# Designing a minibinder against CutA

The target is the divalent-cation tolerance protein CutA from Alphaproteobacteria.

Target sequence: MTKALLAYTTISDGEEARKLAHLLLTERIIACANILPPHQAIYRDDEDIHEGFEVGLLLKLLPDQETSLRAAIAKYHPYDIPAFLVWDAQTTTQFHEFLKTSCG

Starting minibinder: GPPPRPYRNKRDRLATPRFLALDREFFRLHSRMAANEATPAQAERFREVYRQILEVLAANPKAEPADAQFYTILFPYGIRGYARQLAEQQ

Predicted structure:
């Protein structure tokens, strides 16, 4: 088993998710993006609780691309302060090879 | 606490009817270019749409360098797809 990184962010809709995913793929920062079905988001903003709809964007990459991904999210994600969560992951040799040929 | 995401969208400062139309057309054409399905007319239109997006962003005092960089990163990828399409047709 070899190491990968799973990253998660949310964005307003699928069209915006697609635009961001294409940028990250074109820059070879990620190997794959999953644009999830829309979901209800409920969150606190200052003194209020808000509801809305967003899509999740799951990103698969090599751990050594995390810094580049963080910078690209800060720069290109349309939100002022986007969610950015990362998990270390174990993966198969074959999938890690896919990540290596697709990132970097 | 967590910052307000839906209340502040960086792209809202760019959302004129002209920019939104160009942005939609850019991504439609980019998809055709990347899929090796663009006609020569679509490839020419893609170059023109790109030029107009950069012109609109340069004229907008609310635009930031990253707004233009978004398109300058994606444009060459579409062009490379089209160039490969032409080579395969030879």
């Amino acid at each position: 088993m070899t190491k990968a990184l799973l990253a998660y962010t949310t964005i307003s809709d699928g069209e915006e998710a697609r635009k961001l995913a294409h940028l990250l793929l074109t820059e070879r920062i990620i190997a794959c993006a999953n644009i999830l079905p829309p979901h209800q988001a409920i969150y606190r903003d200052d003194e209020d609780i808000h509801e809305g709809f967003e899509v999740g964007l799951l990103l698969k990459l090599l751990p050594d691309q995390e810094t580049s991904l963080r910078a690209a999210i800060a720069k290109y994600h349309p939100y002022d302060i986007p969610a950015f969560l990362v998990w270390d992951a174990q993966t198969t040799t074959q999938f890690h090879e896919f990540l290596k040929t697709s990132c970097g | 606490g967590p910052p307000p995401r839906p209340y502040r969208n960086k792209r809202d400062r760019l959302a004129t009817p002209r920019f939104l139309a160009l942005d939609r057309e850019f991504f439609r054409l980019h998809s055709r270019m990347a899929a090796n399905e663009a006609t020569p007319a679509q490839a020419e239109r893609f170059r023109e749409v790109y030029r107009q997006i950069l012109e609109v962003l340069a004229a907008n005092p609310k635009a930031e360098p990253a707004d233009a960089q978004f398109y300058t990163i994606l444009f060459p990828y579409g062009i490379r797809g089209y160039a490969r399409q032409l080579a395969e047709q030879q």

Every structure and binding outcome here comes from computation, not from measurement.

## Step 1: K10L/L74Y

Rank K10L/L74Y against the starting design, our first running best: which is predicted to bind more strongly? The starting design, by a wide margin. Its Lys10 hydrogen-bonds to the backbone of target Ala74, His77 and Pro78, and its Leu74 rests against target His22. Leucine at position 10 cannot make side-chain hydrogen bonds, and tyrosine at 74 may crowd its site. The variant cannot be placed reliably on CutA, and either replacement could be responsible.

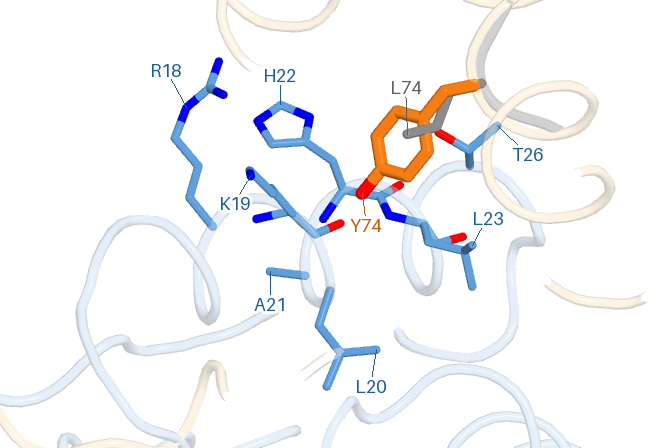
L74Y laid onto the earlier design's pose, with the old side chain gray, the new one orange and target residues, including His22 and Leu23, blue. In every panel, a dashed line is a polar contact in that particular model; some don't hold up in repeat predictions, and the text doesn't count them.

## Step 2: F70S

Does F70S outperform the running best in predicted binding? No, it underperforms and is set aside. Phe70, on the binder's fourth helix, lies against target Lys19, Leu23 and Tyr76. The variant's position is uncertain, but a small, polar serine is probably a poor substitute for a ring that covers this largely nonpolar patch.

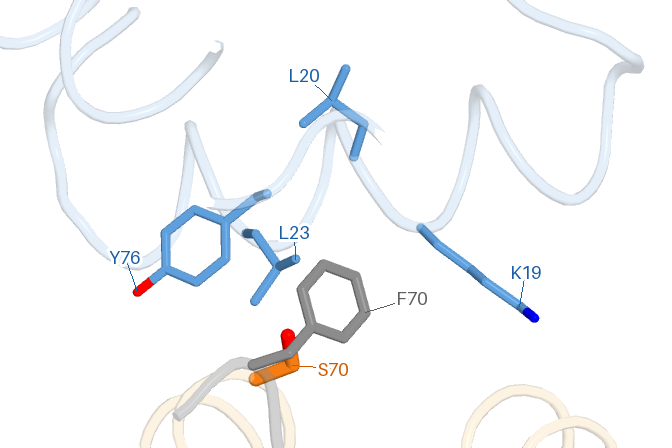
F70S beside target Lys19, Leu20, Leu23 and Tyr76.

## Step 3: R11D/D23Q

Does R11D/D23Q improve binding, or is it a liability? The prediction is a severe liability, so neither replacement stays. Binder Arg11 touches target Pro78 and sits near target Lys19, with which binder Asp23 forms a salt bridge. The pair reverses one charge and removes the other. Losing the bridge may matter, but the variant has no dependable pose, and the two effects cannot be separated.

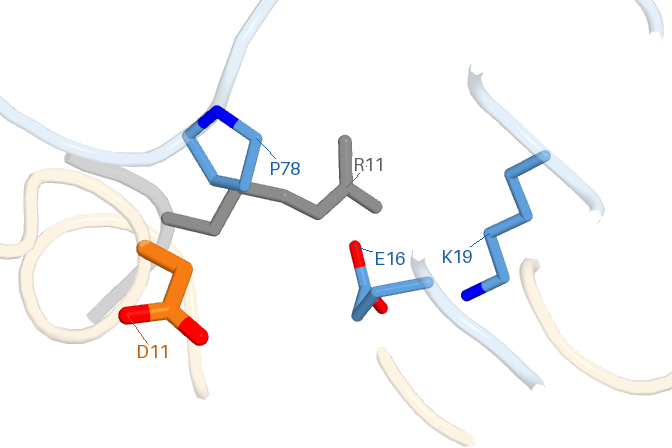
R11D laid onto the earlier design's pose, with target Glu16, Lys19 and Pro78.

## Step 4: Q69F

Which should hold CutA more tightly, Q69F or the running best? The running best is predicted to be far stronger. Its Gln69, on the fourth helix, hydrogen-bonds to target Lys75 and Tyr76. A phenyl ring cannot supply those bonds, which plausibly explains the loss, although the variant's own contacts are too uncertain to read.

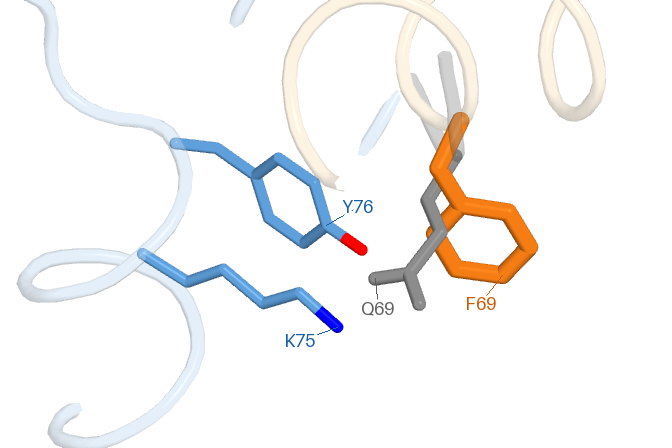
Q69F next to target Lys75 and Tyr76.

## Step 5: D23F

Does D23F bind better than the running best? No, it is predicted to fall far short. Asp23, on the binder's second helix, lies near the like charges of target Glu15 and Glu16 but pairs with target Lys19. Phenylalanine removes repulsion and attraction together, and no clear binding arrangement emerges. With step 3, this suggests that the salt bridge is worth its acidic surroundings.

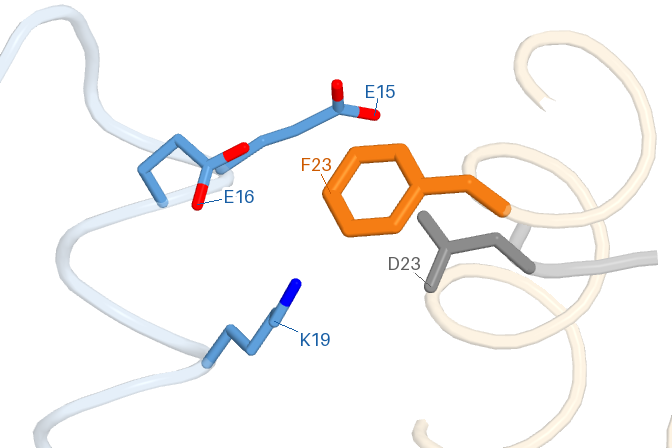
D23F with target Glu15, Glu16 and Lys19.

## Step 6: R11K

Is R11K a help to binding or a hindrance? Neither: it is predicted to be neutral, and the binder keeps Arg11 in its first helix. Lysine touches target Pro78 as arginine does. The close approach to the positive target Lys19 disappears, but so does a contact between binder Pro6 and target Tyr43. Either long, basic side chain seems acceptable here.

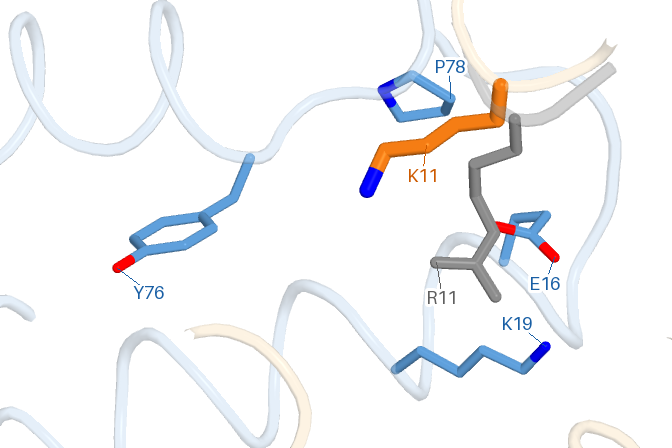
R11K near target Glu16, Lys19, Tyr76 and Pro78.

## Step 7: P3K/K10M

Set P3K/K10M beside the running best: which binds more strongly? The prediction favors the running best. Binder Met10 keeps the backbone-to-backbone bond with target Pro78 but loses the bonds to target Ala74 and His77. In the binder's opening loop, Lys3 only grazes target Tyr43, Arg44 and Ala83, where proline has no lasting contact. The missing amino group at position 10 is a likely cause, though the pair does not isolate it.

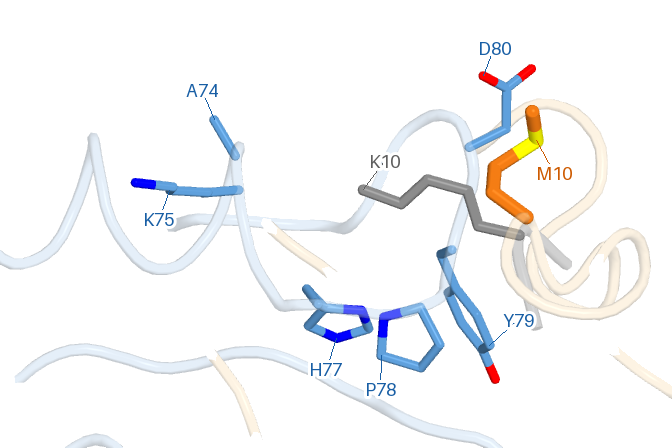
K10M with target Ala74, His77, Pro78 and Asp80.

## Step 8: F27V

Does the F27V variant outperform the running best? No, its computed binding is weaker. Phe27, on the binder's second helix, leans on target Lys19, whose long hydrocarbon stem makes a good surface for a ring. Valine is shorter and less comfortable in a helix. Either property could matter, since the variant yields no trustworthy pose to inspect.

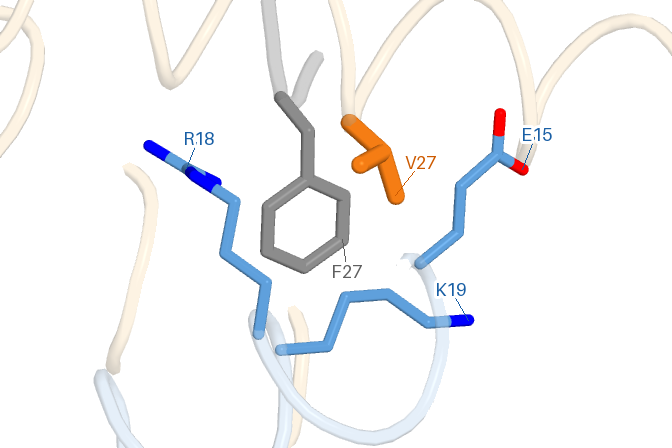
F27V beside target Glu15, Arg18 and Lys19.

## Step 9: S31W

Does S31W improve binding, or is it a liability? It improves predicted binding and becomes the running best. Ser31, on the binder's second helix, scarcely reaches target Arg18. Tryptophan spreads across target Arg18, Lys19 and His22 and hydrogen-bonds to Glu15. Its broad ring and NH donor appear well matched to these long side chains. Among shifts elsewhere, binder Pro6 leaves target Tyr43 and gains a backbone bond with Ile81.

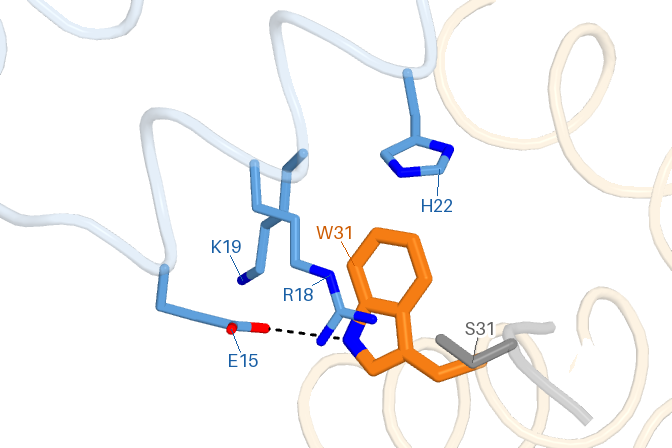
S31W with target Glu15, Arg18, Lys19 and His22.

## Step 10: F70Y/I73V

Rank F70Y/I73V against the running best, which now carries Trp31: which is stronger? The running best leads in predicted binding. Binder Tyr70 retains target Leu23 and Tyr76 but loses Lys19. Binder Val73 retains target Thr26 and Glu27 but no longer reaches Leu23 or Tyr76. The hydrogen bond from binder Gln69 to target Tyr76 also goes. The fourth helix seems to fit less closely, though we cannot blame either replacement alone.

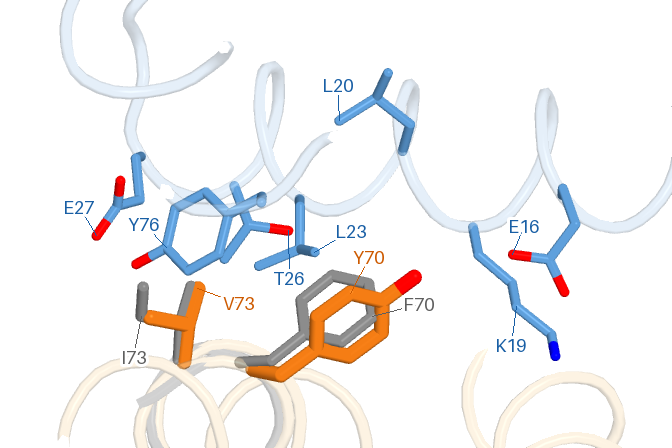
F70Y/I73V with target Lys19, Leu23, Thr26, Glu27 and Tyr76.

## Step 11: W31D/A41E

Can W31D/A41E beat the running best at binding? No, it is predicted to underperform. Binder Asp31 holds none of tryptophan's contacts with target Glu15, Arg18, Lys19 and His22. Position 41, on the binder's third helix, has no consistent contact as either alanine or glutamate. Losing the ring is the simpler explanation, although the added negative charge could contribute.

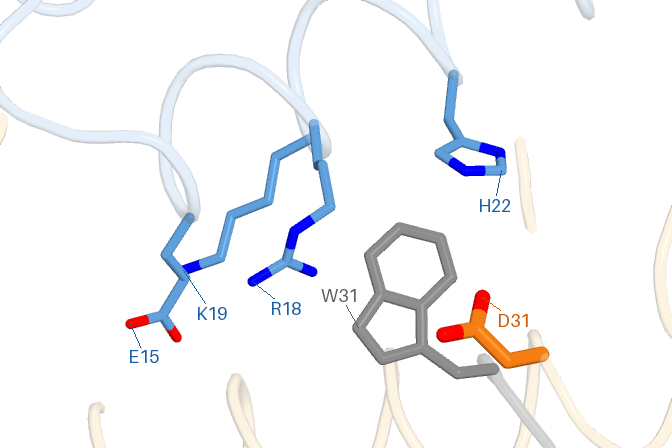
W31D near target Glu15, Arg18, Lys19 and His22.

## Step 12: K10S

Is K10S an asset or a liability? It is a liability for predicted binding, so the binder keeps Lys10. Serine preserves the backbone-to-backbone bond with target Pro78 and adds another bond to that residue's backbone, but the bonds to target Ala74 and His77 vanish. Polarity alone appears insufficient: the site probably needs lysine's reach to bring a donor to those carbonyl oxygens.

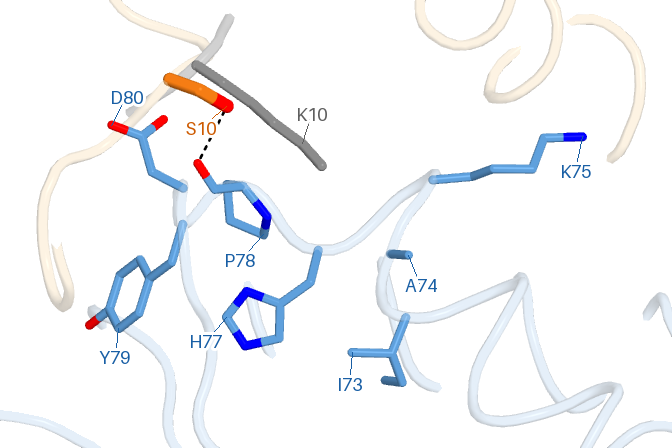
K10S with target Ala74, His77, Pro78 and Tyr79.

## Step 13: F27P

Between F27P and the running best, which binds CutA more strongly? The running best, according to the prediction. Binder Pro27 still touches target Lys19, as phenylalanine does. However, target Glu15 loses its hydrogen bond with binder Trp31 and gains a salt bridge with binder Arg28. Proline lacks both an aromatic face and a backbone NH, so it may cover less surface while disturbing the second helix.

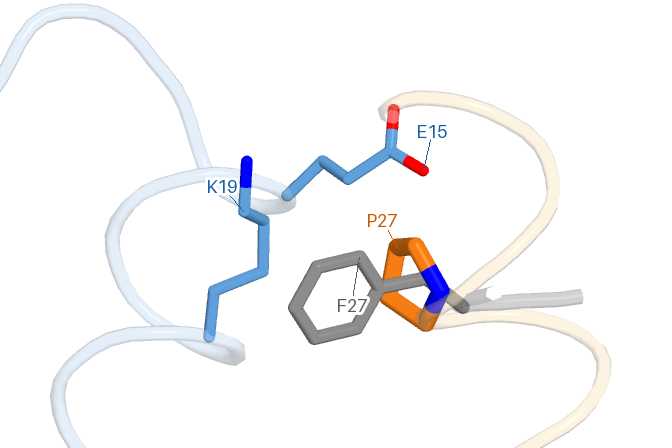
F27P beside target Glu15 and Lys19.

## Step 14: A34H/G81R

Does A34H/G81R outperform the running best? Yes, its predicted binding is far stronger, and both replacements are carried forward. On the binder's second helix, His34 meets target His22, whereas alanine has no lasting contact. Binder Pro6 also gains a backbone bond with target Asp80.

Position 81 makes no steady contact before or after, but replacing glycine may stabilize the binder's fourth helix. The new contacts do not obviously account for so large a gain, and neither replacement can take the credit alone.

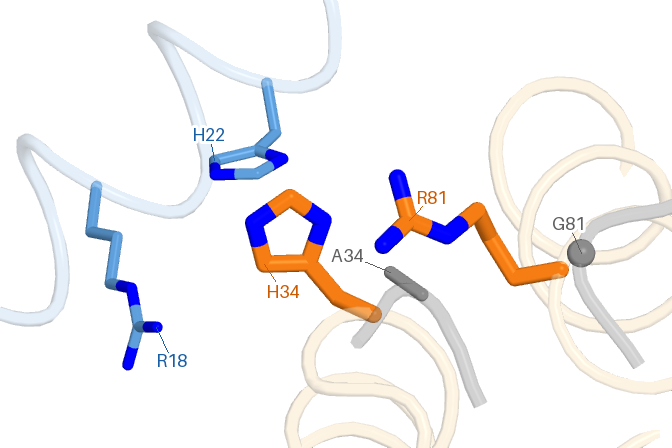
A34H/G81R, with target Arg18 and His22 drawn.

## Step 15: K10T/Y77P

Does K10T/Y77P strengthen binding or undermine it? It is predicted to undermine it badly, and the pair is dropped. Like serine, binder Thr10 bonds to the backbone of target Pro78 but misses Ala74 and His77. Binder Tyr77 only brushes target Thr26, and proline loses even that while possibly bending the fourth helix. Both replacements may contribute.

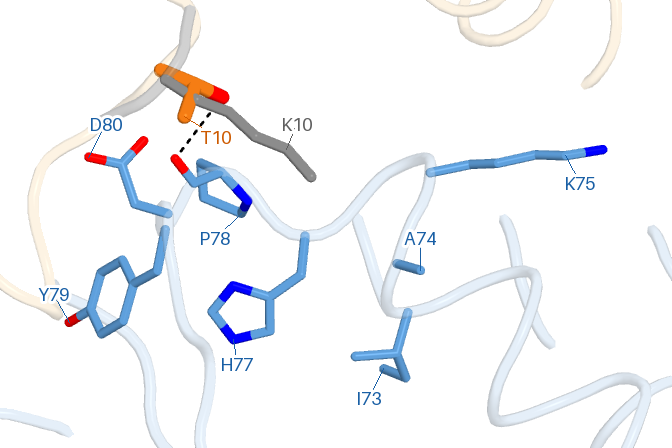
K10T with target Ala74, His77, Pro78 and Asp80.

## Step 16: F70S

Make F70S in the present running best: which version binds more strongly? The one with phenylalanine, by a large predicted margin. This time the variant's contacts can be read: binder Ser70 touches target Leu23 but loses Lys19 and Tyr76. A new salt bridge between binder Arg8 and target Asp80 does not make up the difference. As in step 2, the ring's coverage appears important.

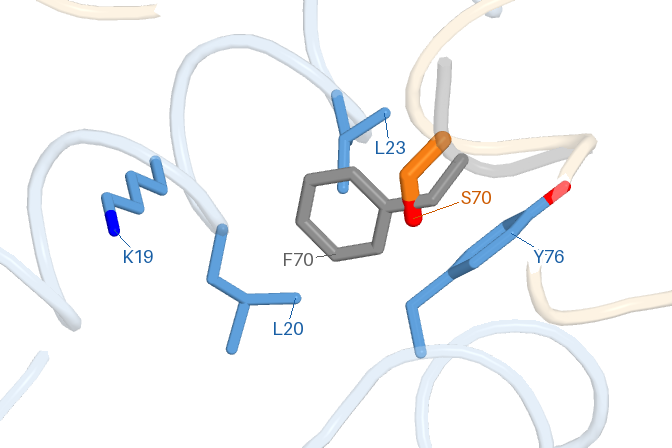
F70S among target Lys19, Leu20, Leu23 and Tyr76.

## Step 17: K10M/A66I

Does K10M/A66I do better than the running best? No, its modelled binding is much weaker. Binder Met10 loses all of lysine's contacts, and Ile66, on the fourth helix, keeps target Kys75's neighborhood only through Lys75 itself, giving up alanine's contact with Tyr76. The backbone bonds from binder Pro6 to target Asp80 and Ile81 also disappear. Methionine's missing amino group and isoleucine's extra bulk may together unseat the binder, but their shares are unknown.

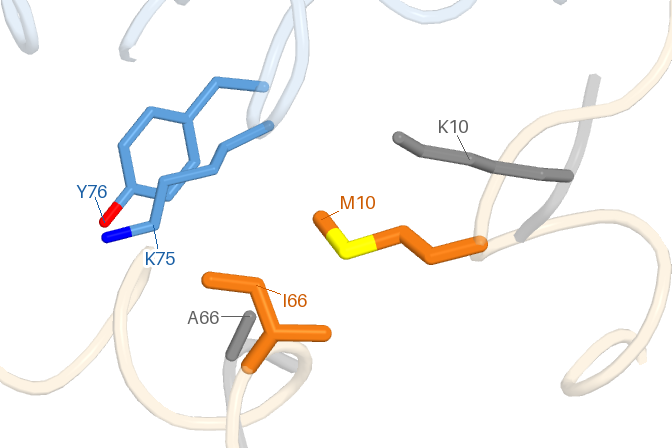
K10M/A66I with target Lys75 and Tyr76, the old binder laid onto the new pose.

## Step 18: W31S

Does W31S help binding, or does it hurt? It hurts in the prediction, so tryptophan stays. Restoring the binder's original serine removes this position's hydrogen bond to target Glu15 and its contacts with Arg18, Lys19 and His22. This mirrors step 9 and indicates that binder Trp31 still contributes with His34 and Arg81 present.

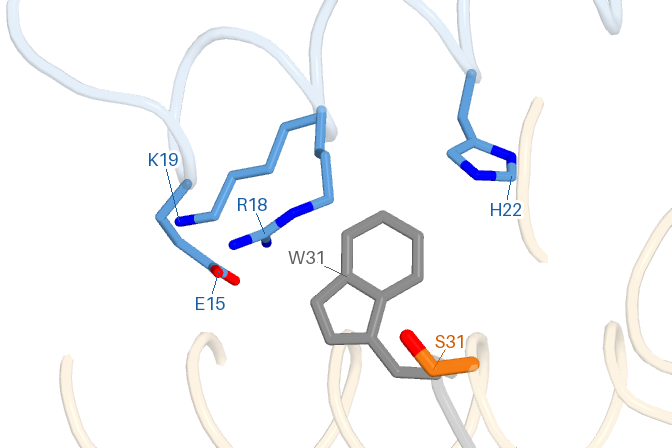
W31S beside target Glu15, Arg18, Lys19 and His22.

## Step 19: W31F/I73A

Rank W31F/I73A against the running best: which holds the target more tightly? The running best is expected to, and it stays. Binder Phe31 still meets target Arg18 and His22 but loses Lys19 and has no donor for Glu15. Binder Ala73 keeps only target Glu27, giving up Leu23, Thr26 and Tyr76, and binder Gln69 loses its bond to that tyrosine. Either smaller side chain could explain the decline.

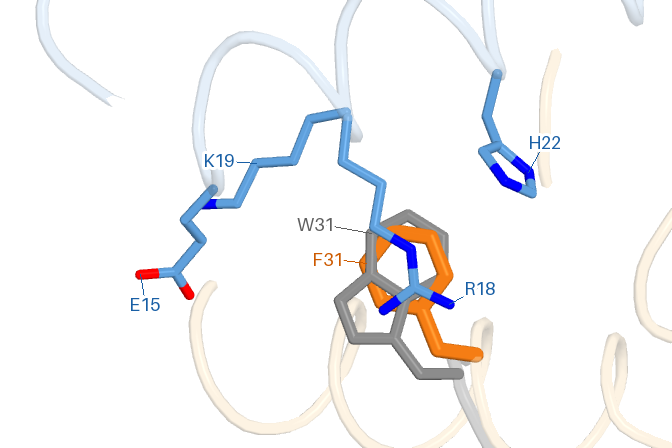
W31F with target Glu15, Arg18, Lys19 and His22.

## What CutA wants from a binder

The overall best design carries S31W/A34H/G81R. It is predicted to bind far better than the start, with a confidently modelled interface.

Final sequence: GPPPRPYRNKRDRLATPRFLALDREFFRLHWRMHANEATPAQAERFREVYRQILEVLAANPKAEPADAQFYTILFPYGIRRYARQLAEQQ

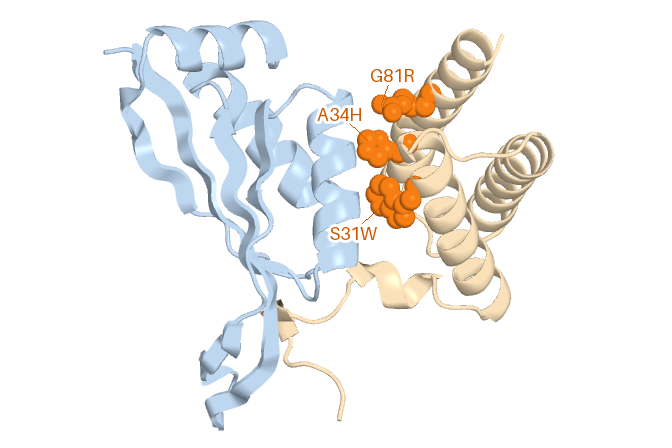
The whole final complex, with the target pale blue, the binder pale orange and the side chains of S31W/A34H/G81R as orange spheres.

Along the target helix from Glu15 to Glu27, the predictions favor broad side chains and a well-placed charge. On the binder's second helix, Asp23 pairs with target Lys19, Phe27 lies against that same lysine, and Trp31 combines wide coverage with a hydrogen bond to target Glu15. Binder His34, which meets target His22, is favored together with Arg81, which makes no steady contact.

Around target Leu23 and Tyr76, the predictions favor a fourth helix with aromatic Phe70 and hydrogen-bonding Gln69. A small Ala66 and aliphatic Ile73 and Leu74 complete this face of the binder, though the evidence for them comes only from paired replacements.

At target Ala74 to Pro78, the favored partner is binder Lys10, a long, positive donor that reaches the backbone, with arginine or lysine beside it at position 11. The binder's opening loop, from Pro4 to Arg8, adds modelled contacts that include target Tyr43, Asp45, Glu54, Asp80 and Ile81, although no step replaces those binder residues.

The predictions argue against shortening or neutralizing binder Lys10, trading the polar groups at 23 and 69 for phenylalanine, and removing the rings at 27, 31 and 70. Both variants that put proline into a contacting helix also lose predicted binding.